# Nanobody design against a Rickettsiales DUF465 domain-containing protein

Target, DUF465 domain-containing protein from Rickettsiales: MSMSYIPPKDMHLDELKQEHSDLNELIDDSEKNKNLSEFTIQKLKKRKLFLKDKISNLSTKLYPDIIA

Starting nanobody (both chains are numbered sequentially, not by an antibody scheme): QVQLQESGGGLVQAGGSLRLSCAASGSISSFNYMDWDRQAPGKQRELVATINSYGSTSYADSVKGRFTISRDNAKNTVYLQMNSLKPEDTAVYYCNALERRSKYDNIDYWGQGTQVTVSS

Predicted starting complex, target first:
Amino acid sequence: MSMSYIPPKDMHLDELKQEHSDLNELIDDSEKNKNLSEFTIQKLKKRKLFLKDKISNLSTKLYPDIIA
Amino acid sequence: QVQLQESGGGLVQAGGSLRLSCAASGSISSFNYMDWDRQAPGKQRELVATINSYGSTSYADSVKGRFTISRDNAKNTVYLQMNSLKPEDTAVYYCNALERRSKYDNIDYWGQGTQVTVSS
């Protein structure tokens, strides 16, 4: 079985968290100012959910039985 | 204002390949997301592939393993390599980009689309 080794959390997990944070601000600003199309906003919201799930799954893989 | 222009569409036999290009009139290095969307007749537009500013990609389940999105910042161009094409891939393909110029200045850019027709 070929296993995809994920580096320690700081290299990849921090990037995902940063993207999620930036995306949350972008969505909020865009809804308030109505400066993006509805289709674009829908895509961003789907991306936000994808990132949330990916962050959660990656955190579980890095710290499977430990709660920080 | 950045303009996006798609090219590379056309008629291709099932099982064939096409590479779509999306040329930008300005730098793409600042774009937070660049996407390929598609719309088939009588269907809603759907996201096909996305690439973010970190180079991370994602794909619709229907195209995973067959399509690859990539970008070339030096040429200000985003590509969609489409392999193992199926008739259900027939659609107009649109390039879309999202730029956050500042906290309150977000801009989405749209191309006019390129037709892809996959025949048996």
């Amino acid at each position: 079985m070929s296993m995809s080794y994920i580096p320690p959390k700081d290299m990849h997990l921090d990037e995902l968290k940063q993207e999620h944070s930036d995306l949350n601000e972008l969505i909020d600003d865009s809804e308030k100012n109505k400066n993006l199309s509805e289709f674009t906003i829908q895509k961003l919201k789907k991306r936000k959910l994808f990132l949330k799930d990916k962050i959660s799954n990656l955190s579980t893989k890095l710290y499977p039985d430990i709660i920080a | 204002q950045v303009q996006l222009q798609e090219s590379g569409g056309g008629l291709v036999q099932a099982g064939g390949s096409l590479r779509l290009s999306c040329a930008a009139s300005g730098s793409i290095s600042s774009f937070n997301y660049m996407d390929w969307d598609r719309q088939a007749p009588g269907k809603q537009r759907e996201l096909v592939a996305t690439i973010n500013s970190y180079g991370s990609t994602s794909y619709a389940d229907s195209v995973k393993g067959r399509f690859t999105i990539s970008r070339d910042n030096a040429k200000n161009t985003v590509y969609l390599q489409m392999n193992s094409l199926k008739p259900e891939d027939t659609a107009v393909y649109y390039c879309n980009a999202l730029e956050r110029r500042s906290k309150y200045d977000n801009i989405d850019y749209w191309g006019q689309g390129t037709q892809v027709t996959v025949s048996s």

All structures and substitution effects are computed, and none is measured in the laboratory.

## Candidate 1

Tyr33Gly in CDR1, with Ser56Asp and Ser58Asn in CDR2, gives a poorer predicted binder than the starting design, which remains the template. The candidate has no reliably modelled binding mode. In the template, Tyr33 hydrogen-bonds to target Glu19 and lies against Leu23, Leu44 and Arg47, while Ser56 and Ser58 sit by target Arg47. Glycine removes the whole ring, a plausible cause, although the CDR2 changes may contribute.

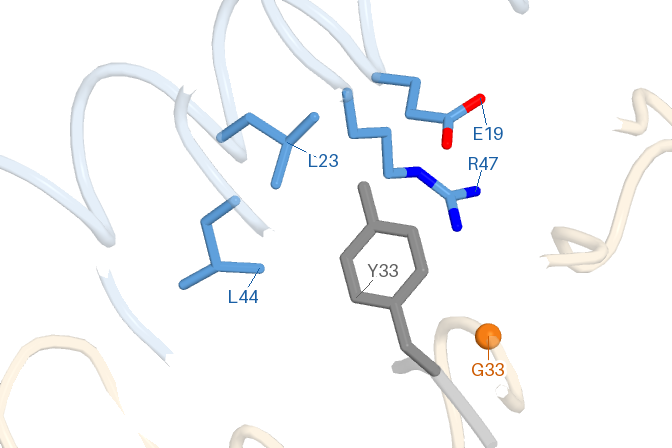
Tyr33Gly with target Glu19, Leu23, Leu44 and Arg47, showing the old side chain in gray, the new in orange and target residues in blue. Here and below, any dashes link polar atoms that lie close in one sampled model; the text follows the consensus of the predictions, so the two can differ.

## Candidate 2

Asn52Gln in CDR2, with Leu98Trp and Asn106Phe in CDR3, is predicted to be strongly deleterious. No dependable complex emerges. The template's Leu98 and Asn106 both rest on target Leu26 and Leu36, so two large aromatic groups may overcrowd this hydrophobic patch. The longer glutamine could also disturb the hydrogen bond from binder position 52 to target Glu19.

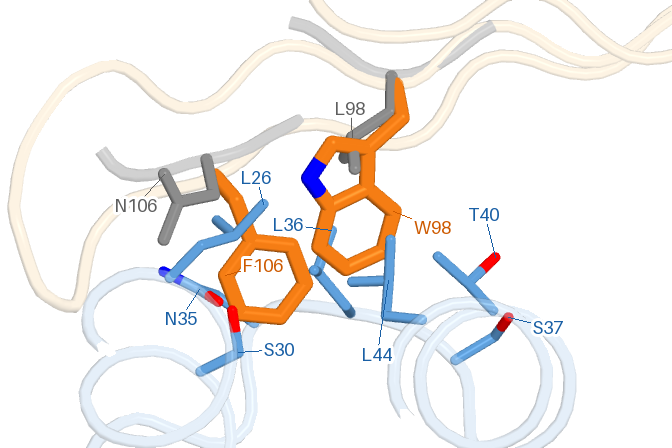
Asn106Phe and Leu98Trp overlaid on the template's pose, with target Leu26, Leu36 and Leu44.

## Candidate 3

The CDR1 pair Tyr33Val and Asp35Glu has a large negative predicted effect, and the nanobody's placement becomes uncertain. Valine is hydrophobic but lacks the reach of tyrosine and the hydroxyl that can bond to target Glu19. Glutamate keeps the charge with which Asp35 pairs with target Lys43, but its extra methylene may misplace it.

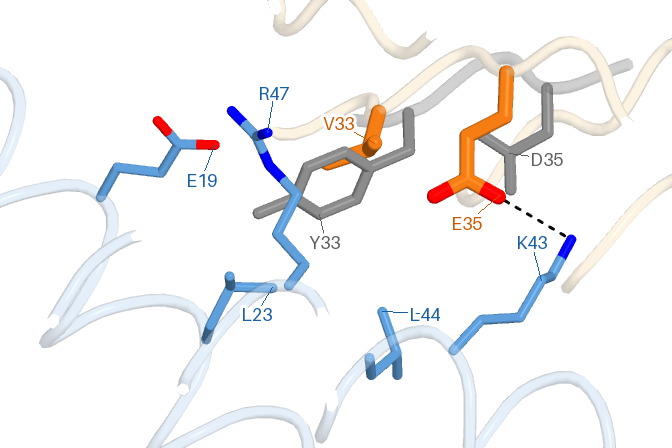
Tyr33Val and Asp35Glu with target Glu19, Leu23, Lys43, Leu44 and Arg47.

## Candidate 4

Ser56Thr in CDR2, with Lys103Tyr and Asn106Phe in CDR3, makes a poorer predicted binder. Its orientation on the target is unresolved. The template's Ser56 and Lys103 only graze the target, whereas Asn106 lies against target Leu26 and Leu36. Phe106 is shared with candidate 2, which casts suspicion on a bulky, nonpolar ring here without proving it responsible.

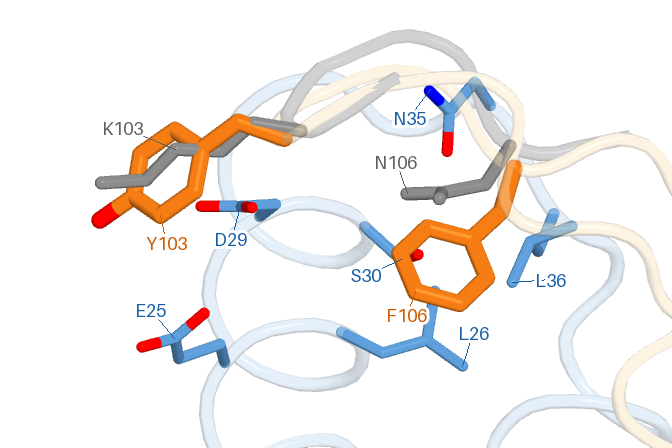
Asn106Phe and Lys103Tyr overlaid on the template's pose, with target Leu26, Asp29 and Leu36.

## Candidate 5

For Asn52Phe and Ser58Asn, both in CDR2, the predicted effect is negative. The model finds no convincing arrangement of the two chains. Phenylalanine cannot reproduce the hydrogen bond from Asn52 to target Glu19, and asparagine may not fit the geometry of the bond from Ser58 to target Arg47. Either loss could explain the result.

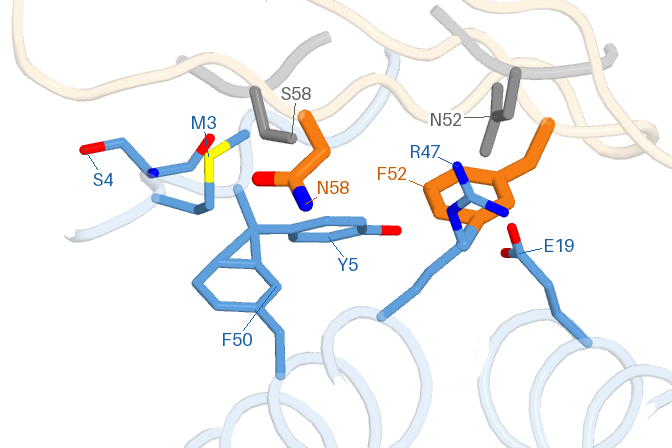
Asn52Phe and Ser58Asn with target Glu19, Arg47 and Phe50.

## Candidate 6

The CDR3 substitutions Asn96Asp, Tyr104His and Asn106His are together predicted to be neutral, so the template stands. Asp96 turns a hydrogen bond with target Lys43 into a salt bridge. His104 adds a hydrogen bond to target Asp29 and moves its backbone bond from Asn35 to Asn33. His106 keeps target Leu26, leaves Leu36 and gains a backbone bond to Asn35. Elsewhere, binder Arg100 loses its salt bridges to target Glu25 and Asp29, so gains and losses appear to cancel.

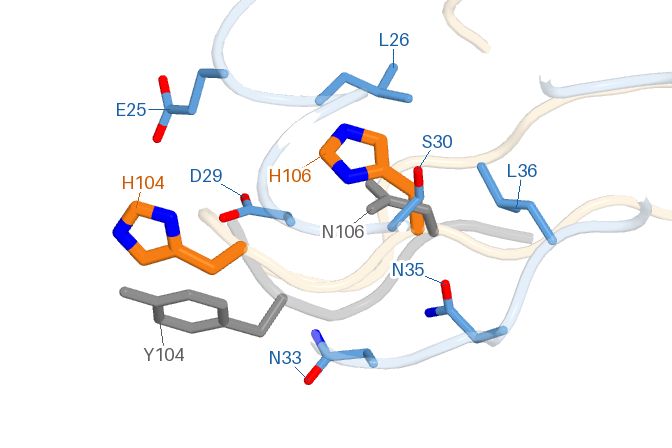
Asn106His and Tyr104His with target Leu26, Asp29, Asn33, Asn35 and Leu36.

## Candidate 7

Tyr33Asn in CDR1 and Asn52Tyr in CDR2 are jointly predicted to be deleterious. No trustworthy docking is obtained. Both original residues hydrogen-bond to target Glu19, and exchanging them preserves the pair's chemistry but relocates the ring. Its position probably matters, since a small amide at binder position 33 is unlikely to cover target Leu23 and Leu44.

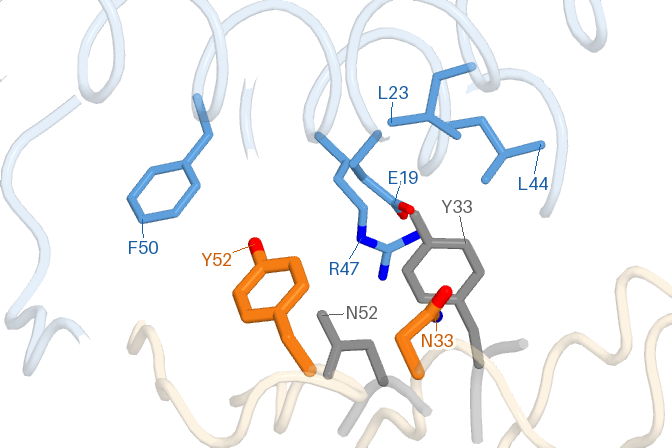
Tyr33Asn and Asn52Tyr with target Glu19, Leu23, Leu44 and Arg47.

## Candidate 8

With Asn96Glu and Lys103Met in CDR3, the nanobody is a much poorer predicted binder. The complex is too uncertain to assign contacts. In the template, Asn96 hydrogen-bonds to target Lys43, and Lys103 merely brushes target Asp29. Aspartate at position 96 is tolerated in candidate 6, so glutamate's length is a likelier problem than its charge, though Met103 cannot be excluded.

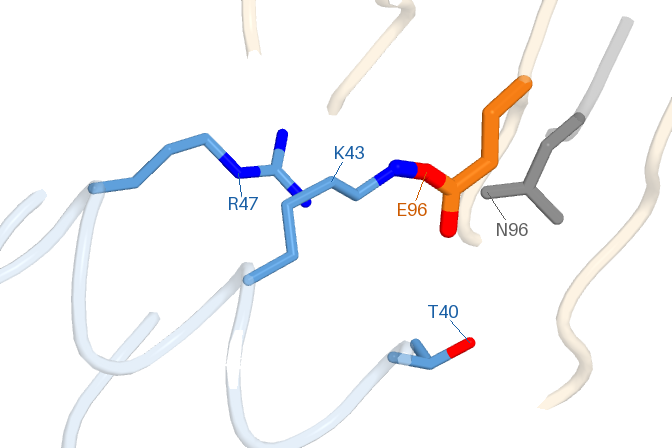
Asn96Glu with target Thr40, Lys43 and Arg47.

## Candidate 9

Lys103Arg, Asp105Asn and Asp108Glu, all in CDR3, leave predicted binding essentially unchanged and are not adopted. Arg103 forms salt bridges with target Glu25 and Asp29, while Asn105 gives up a marginal contact with target Asn35. Glu108 preserves the aspartate's contacts with target Leu36, Ser37 and Thr40 and adds a hydrogen bond to the Ser37 backbone. Framework Asp37 loses close packing with target Lys43. The added polar contacts bring no net gain, perhaps because they compete with water.

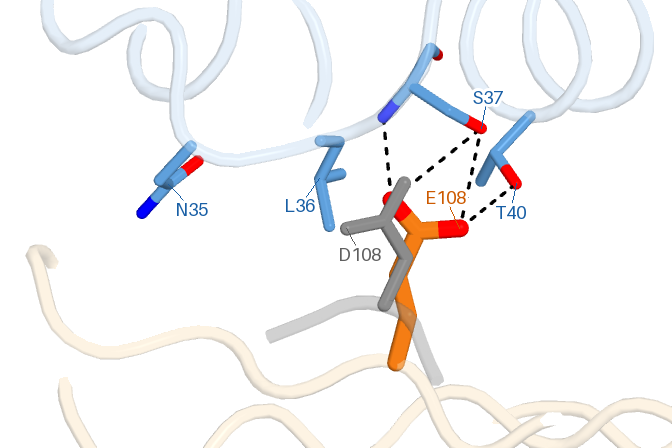
Asp108Glu with target Asn35, Leu36, Ser37 and Thr40.

## Candidate 10

Combining Ser58Thr in CDR2 with Lys103Arg and Asp108Ile in CDR3 has a negative predicted effect. The binding geometry is left undetermined. Isoleucine cannot accept the hydrogen bonds that Asp108 receives from target Ser37 and Thr40. Because Arg103 is tolerated in candidate 9, this loss is the likelier cause, although the branched Thr58 could also perturb the bond to target Arg47.

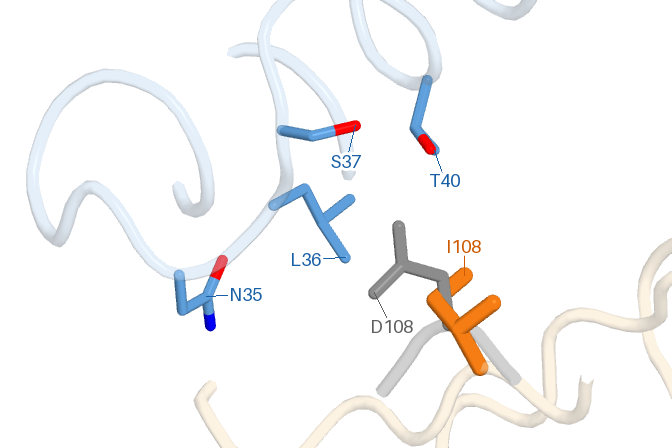
Asp108Ile with target Asn35, Leu36, Ser37 and Thr40.

## Candidate 11

Tyr54Ser in CDR2, with Tyr104Gly and Asp108Glu in CDR3, yields a better predicted binder, which becomes the template. Ser54 drops the tyrosine's faint contacts with target Glu15, Gln18 and Glu19. Tyr104 lay against target Asp29 with a backbone hydrogen bond to Asn35, whereas Gly104 bonds through its backbone to Asp29, Asn33 and Asn35. Glu108 again reaches the target Ser37 backbone. Since Glu108 also occurs in the neutral candidate 9, glycine's flexibility is an attractive explanation, but no substitution is isolated.

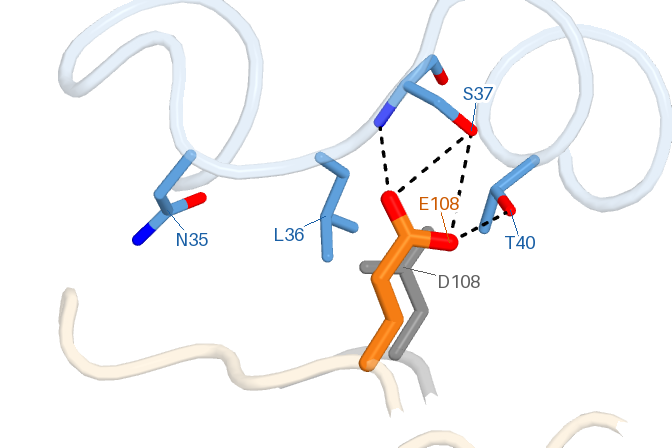
Asp108Glu with target Asn35, Leu36, Ser37 and Thr40.

## Candidate 12

In CDR3, Gly104Ala and Asn106Asp are predicted to be highly deleterious. The chains adopt no credible joint structure. Even a methyl group may restrict the conformation that lets the backbone at binder position 104 bond to the target. Asp106 would also place a negative charge against target Leu26 and Leu36, not far from the acidic Asp29.

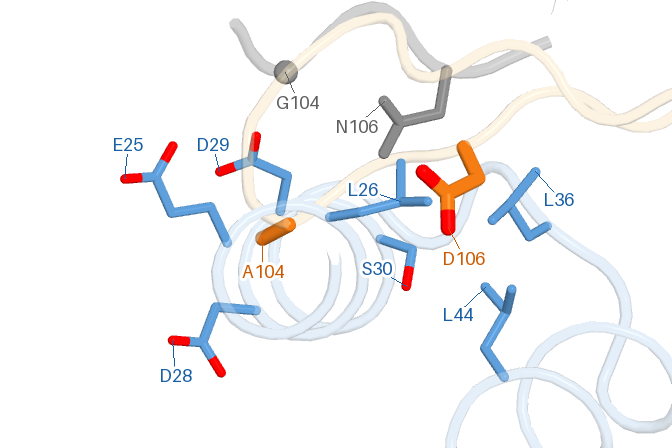
Asn106Asp and Gly104Ala overlaid on the template's pose, with target Leu26, Asp29 and Leu36.

## Candidate 13

Asp35Tyr in CDR1 and Arg100Tyr in CDR3 have a positive predicted effect, and both enter the template. Tyr35 rests against target Lys43 in place of a salt bridge. Tyr100 keeps target Leu26 but gives up the salt bridges to Glu25 and Asp29. Binder Ser56 and the Thr57 backbone gain hydrogen bonds to target Arg47, while a few contacts lapse, including that of framework Trp110 with target Phe39. Burying nonpolar surface, such as the lysine's aliphatic stem, may be worth more here than charge pairing.

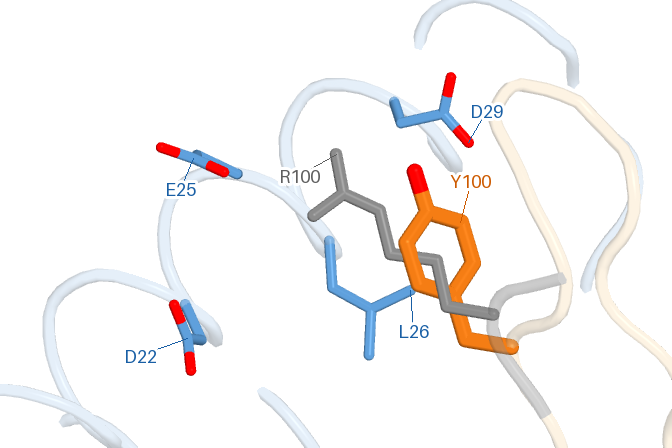
Arg100Tyr with target Asp22, Glu25, Leu26 and Asp29.

## Candidate 14

Tyr35Gln in CDR1 and Ser102Tyr in CDR3 produce a far poorer predicted binder. Gln35 still lies against target Lys43, and binder position 102 has no persistent target contact with either side chain. The contacts therefore do not explain the drop. Glutamine may cover the lysine less well than a ring, or Tyr102 may alter the loop.

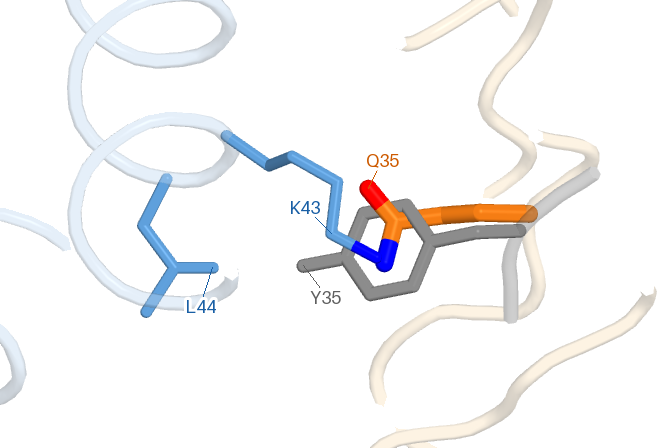
Tyr35Gln with target Lys43 and Leu44.

## Candidate 15

The predicted effect of Tyr33Trp in CDR1 with Leu98Ile in CDR3 is negative. Trp33 retains target Glu19 and Leu23 but trades Leu44 and Arg47 for Asp22 and Leu26. Ile98 keeps target Leu44 and loses Leu36. Binder Asn106 also leaves Leu36, and Gly104 and Glu108 each lose a hydrogen bond to the target's Asn35–Ser37 loop. These conservative changes seem to loosen the hold on that loop, suggesting that shape matters as well as hydrophobicity.

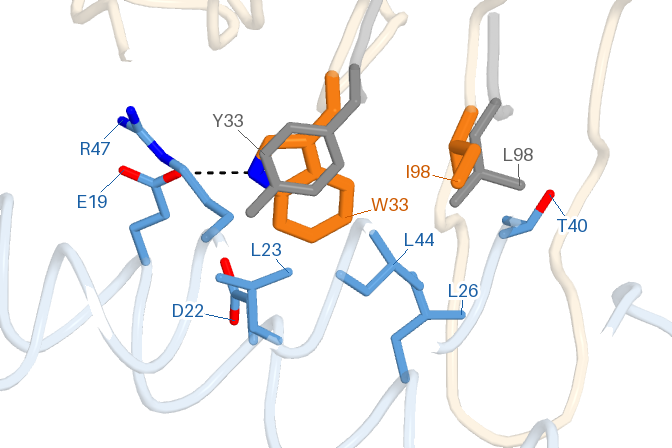
Tyr33Trp and Leu98Ile with target Glu19, Asp22, Leu23, Leu26, Leu44 and Arg47.

## Candidate 16

Tyr35Asp in CDR1, with Leu98Gly and Tyr100Phe in CDR3, is predicted to be severely deleterious. No well-defined complex results. Asp35 removes the ring beside target Lys43, while Phe100 keeps a ring that could meet target Leu26. Aspartate at position 35 is compatible with binding in earlier models, so the cavity that Gly98 would leave against target Leu36 and Leu44 is the leading suspect.

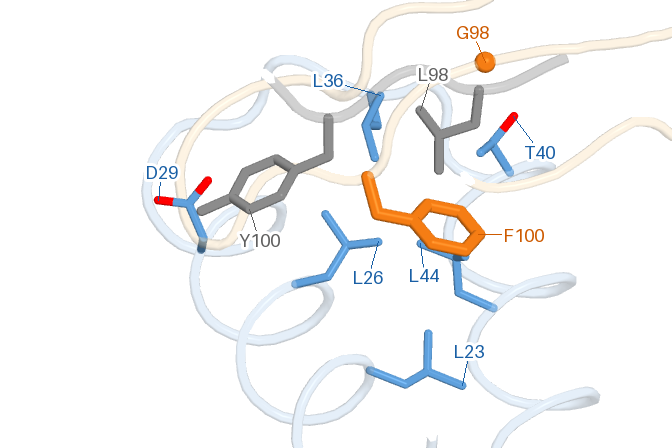
Tyr100Phe and Leu98Gly overlaid on the template's pose, with target Leu26, Leu36 and Leu44.

## Candidate 17

Ser56Thr in CDR2 and Tyr100Arg in CDR3 are predicted to be neutral, and the template is retained. Thr56 bonds to target Arg47 through its backbone, while the Thr57 bond disappears. Arg100 keeps target Leu26 and restores the salt bridges to Glu25 and Asp29, although binder Gly104 loses its bond to Asp29. This tolerance of arginine suggests that Tyr35 supplies more of the gain in candidate 13, with the caveat that Thr56 is also present.

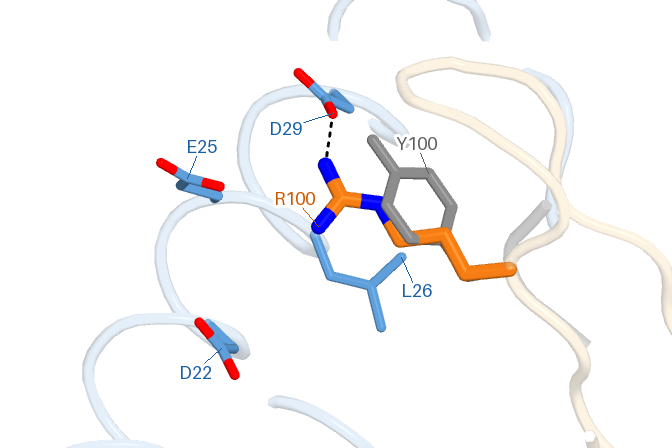
Tyr100Arg with target Asp22, Glu25, Leu26 and Asp29.

## Candidate 18

A much poorer predicted binder results from Ser56Thr in CDR2 with Leu98Val and Asp105Trp in CDR3. Val98 meets target Leu26 instead of Leu36 and Leu44, and Trp105 only skims the target. Binder residues 56 to 58 all lose their hydrogen bonds to target Arg47, and Ser58 leaves target Phe50. As Thr56 is tolerated in candidate 17, the shorter Val98 or the bulky Trp105 probably shifts the interface.

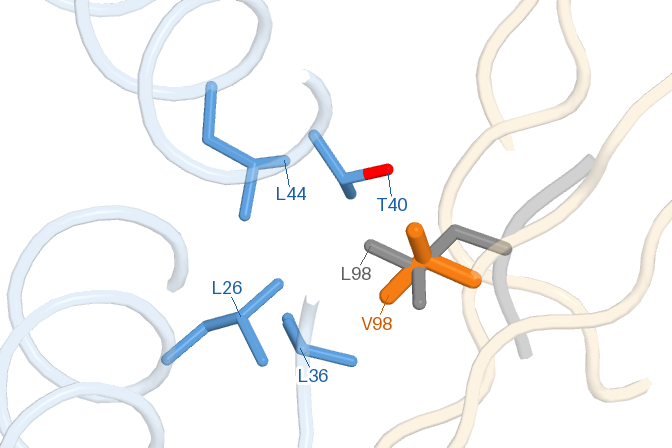
Leu98Val with target Leu26, Leu36, Thr40 and Leu44.

## Candidate 19

Tyr35Asp in CDR1, Ser58Leu in CDR2 and Asn106Asp in CDR3 have a strongly negative predicted effect. The nanobody cannot be placed with any certainty. Asp35 removes the ring from target Lys43, and Leu58 lacks the hydroxyl for bonding to target Arg47. The template's Asn106 hydrogen-bonds to target Asn35 and lies against Leu36, where a charge may be unwelcome, as candidate 12 also suggests.

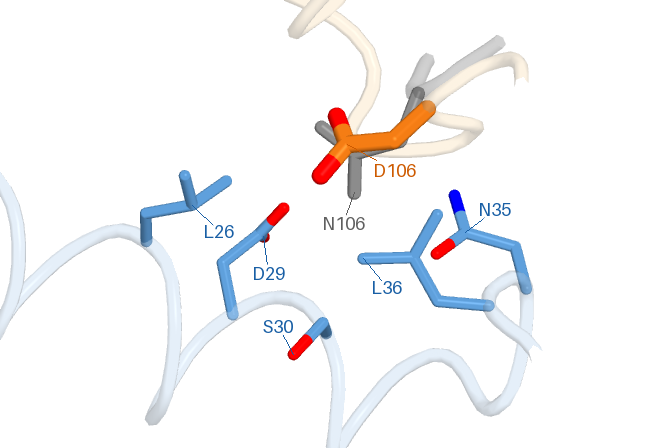
Asn106Asp overlaid on the template's pose, with target Leu26, Asp29, Asn35 and Leu36.

## Final design and target preferences

Candidate 13 is the best design, carrying Asp35Tyr, Tyr54Ser, Arg100Tyr, Tyr104Gly and Asp108Glu. It is a far better predicted binder than the starting nanobody, and its modelled interface is of moderate confidence.

Final sequence: QVQLQESGGGLVQAGGSLRLSCAASGSISSFNYMYWDRQAPGKQRELVATINSSGSTSYADSVKGRFTISRDNAKNTVYLQMNSLKPEDTAVYYCNALEYRSKGDNIEYWGQGTQVTVSS

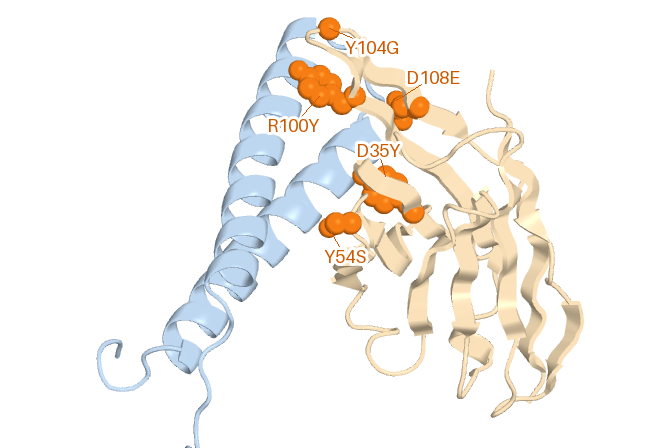
The final complex, with the target in pale blue, the binder in pale orange and side chains that differ from the start as orange spheres.

On the target's helices, the predictions favor closely fitted hydrophobic residues: binder Tyr33 over target Leu23 and Leu44, and binder Leu98 reaching Leu44 and the loop residue Leu36. Target Lys43 is best served by the ring of Tyr35, alongside polar contacts from Asn96 and framework Asp37. Binder Asp37 and Arg45 also cover target Phe39. Position 100 accepts tyrosine or arginine against target Leu26.

Around this core, the predictions favor compact polar residues, with Asn52 joining Tyr33 at target Glu19, and Ser56 and Ser58 bonding to target Arg47. Along the target's Asn35–Ser37 loop, they favor a flexible Gly104, an uncharged polar residue such as Asn106, and a carboxylate at position 108 for target Ser37 and Thr40.

The predictions disfavor replacing Tyr33, Asn52, Ser58 or Leu98, placing phenylalanine or aspartate at position 106, and making position 108 nonpolar, although all of these changes are tested only in combination. Additional salt bridges to target Glu25 and Asp29 bring no evident predicted benefit.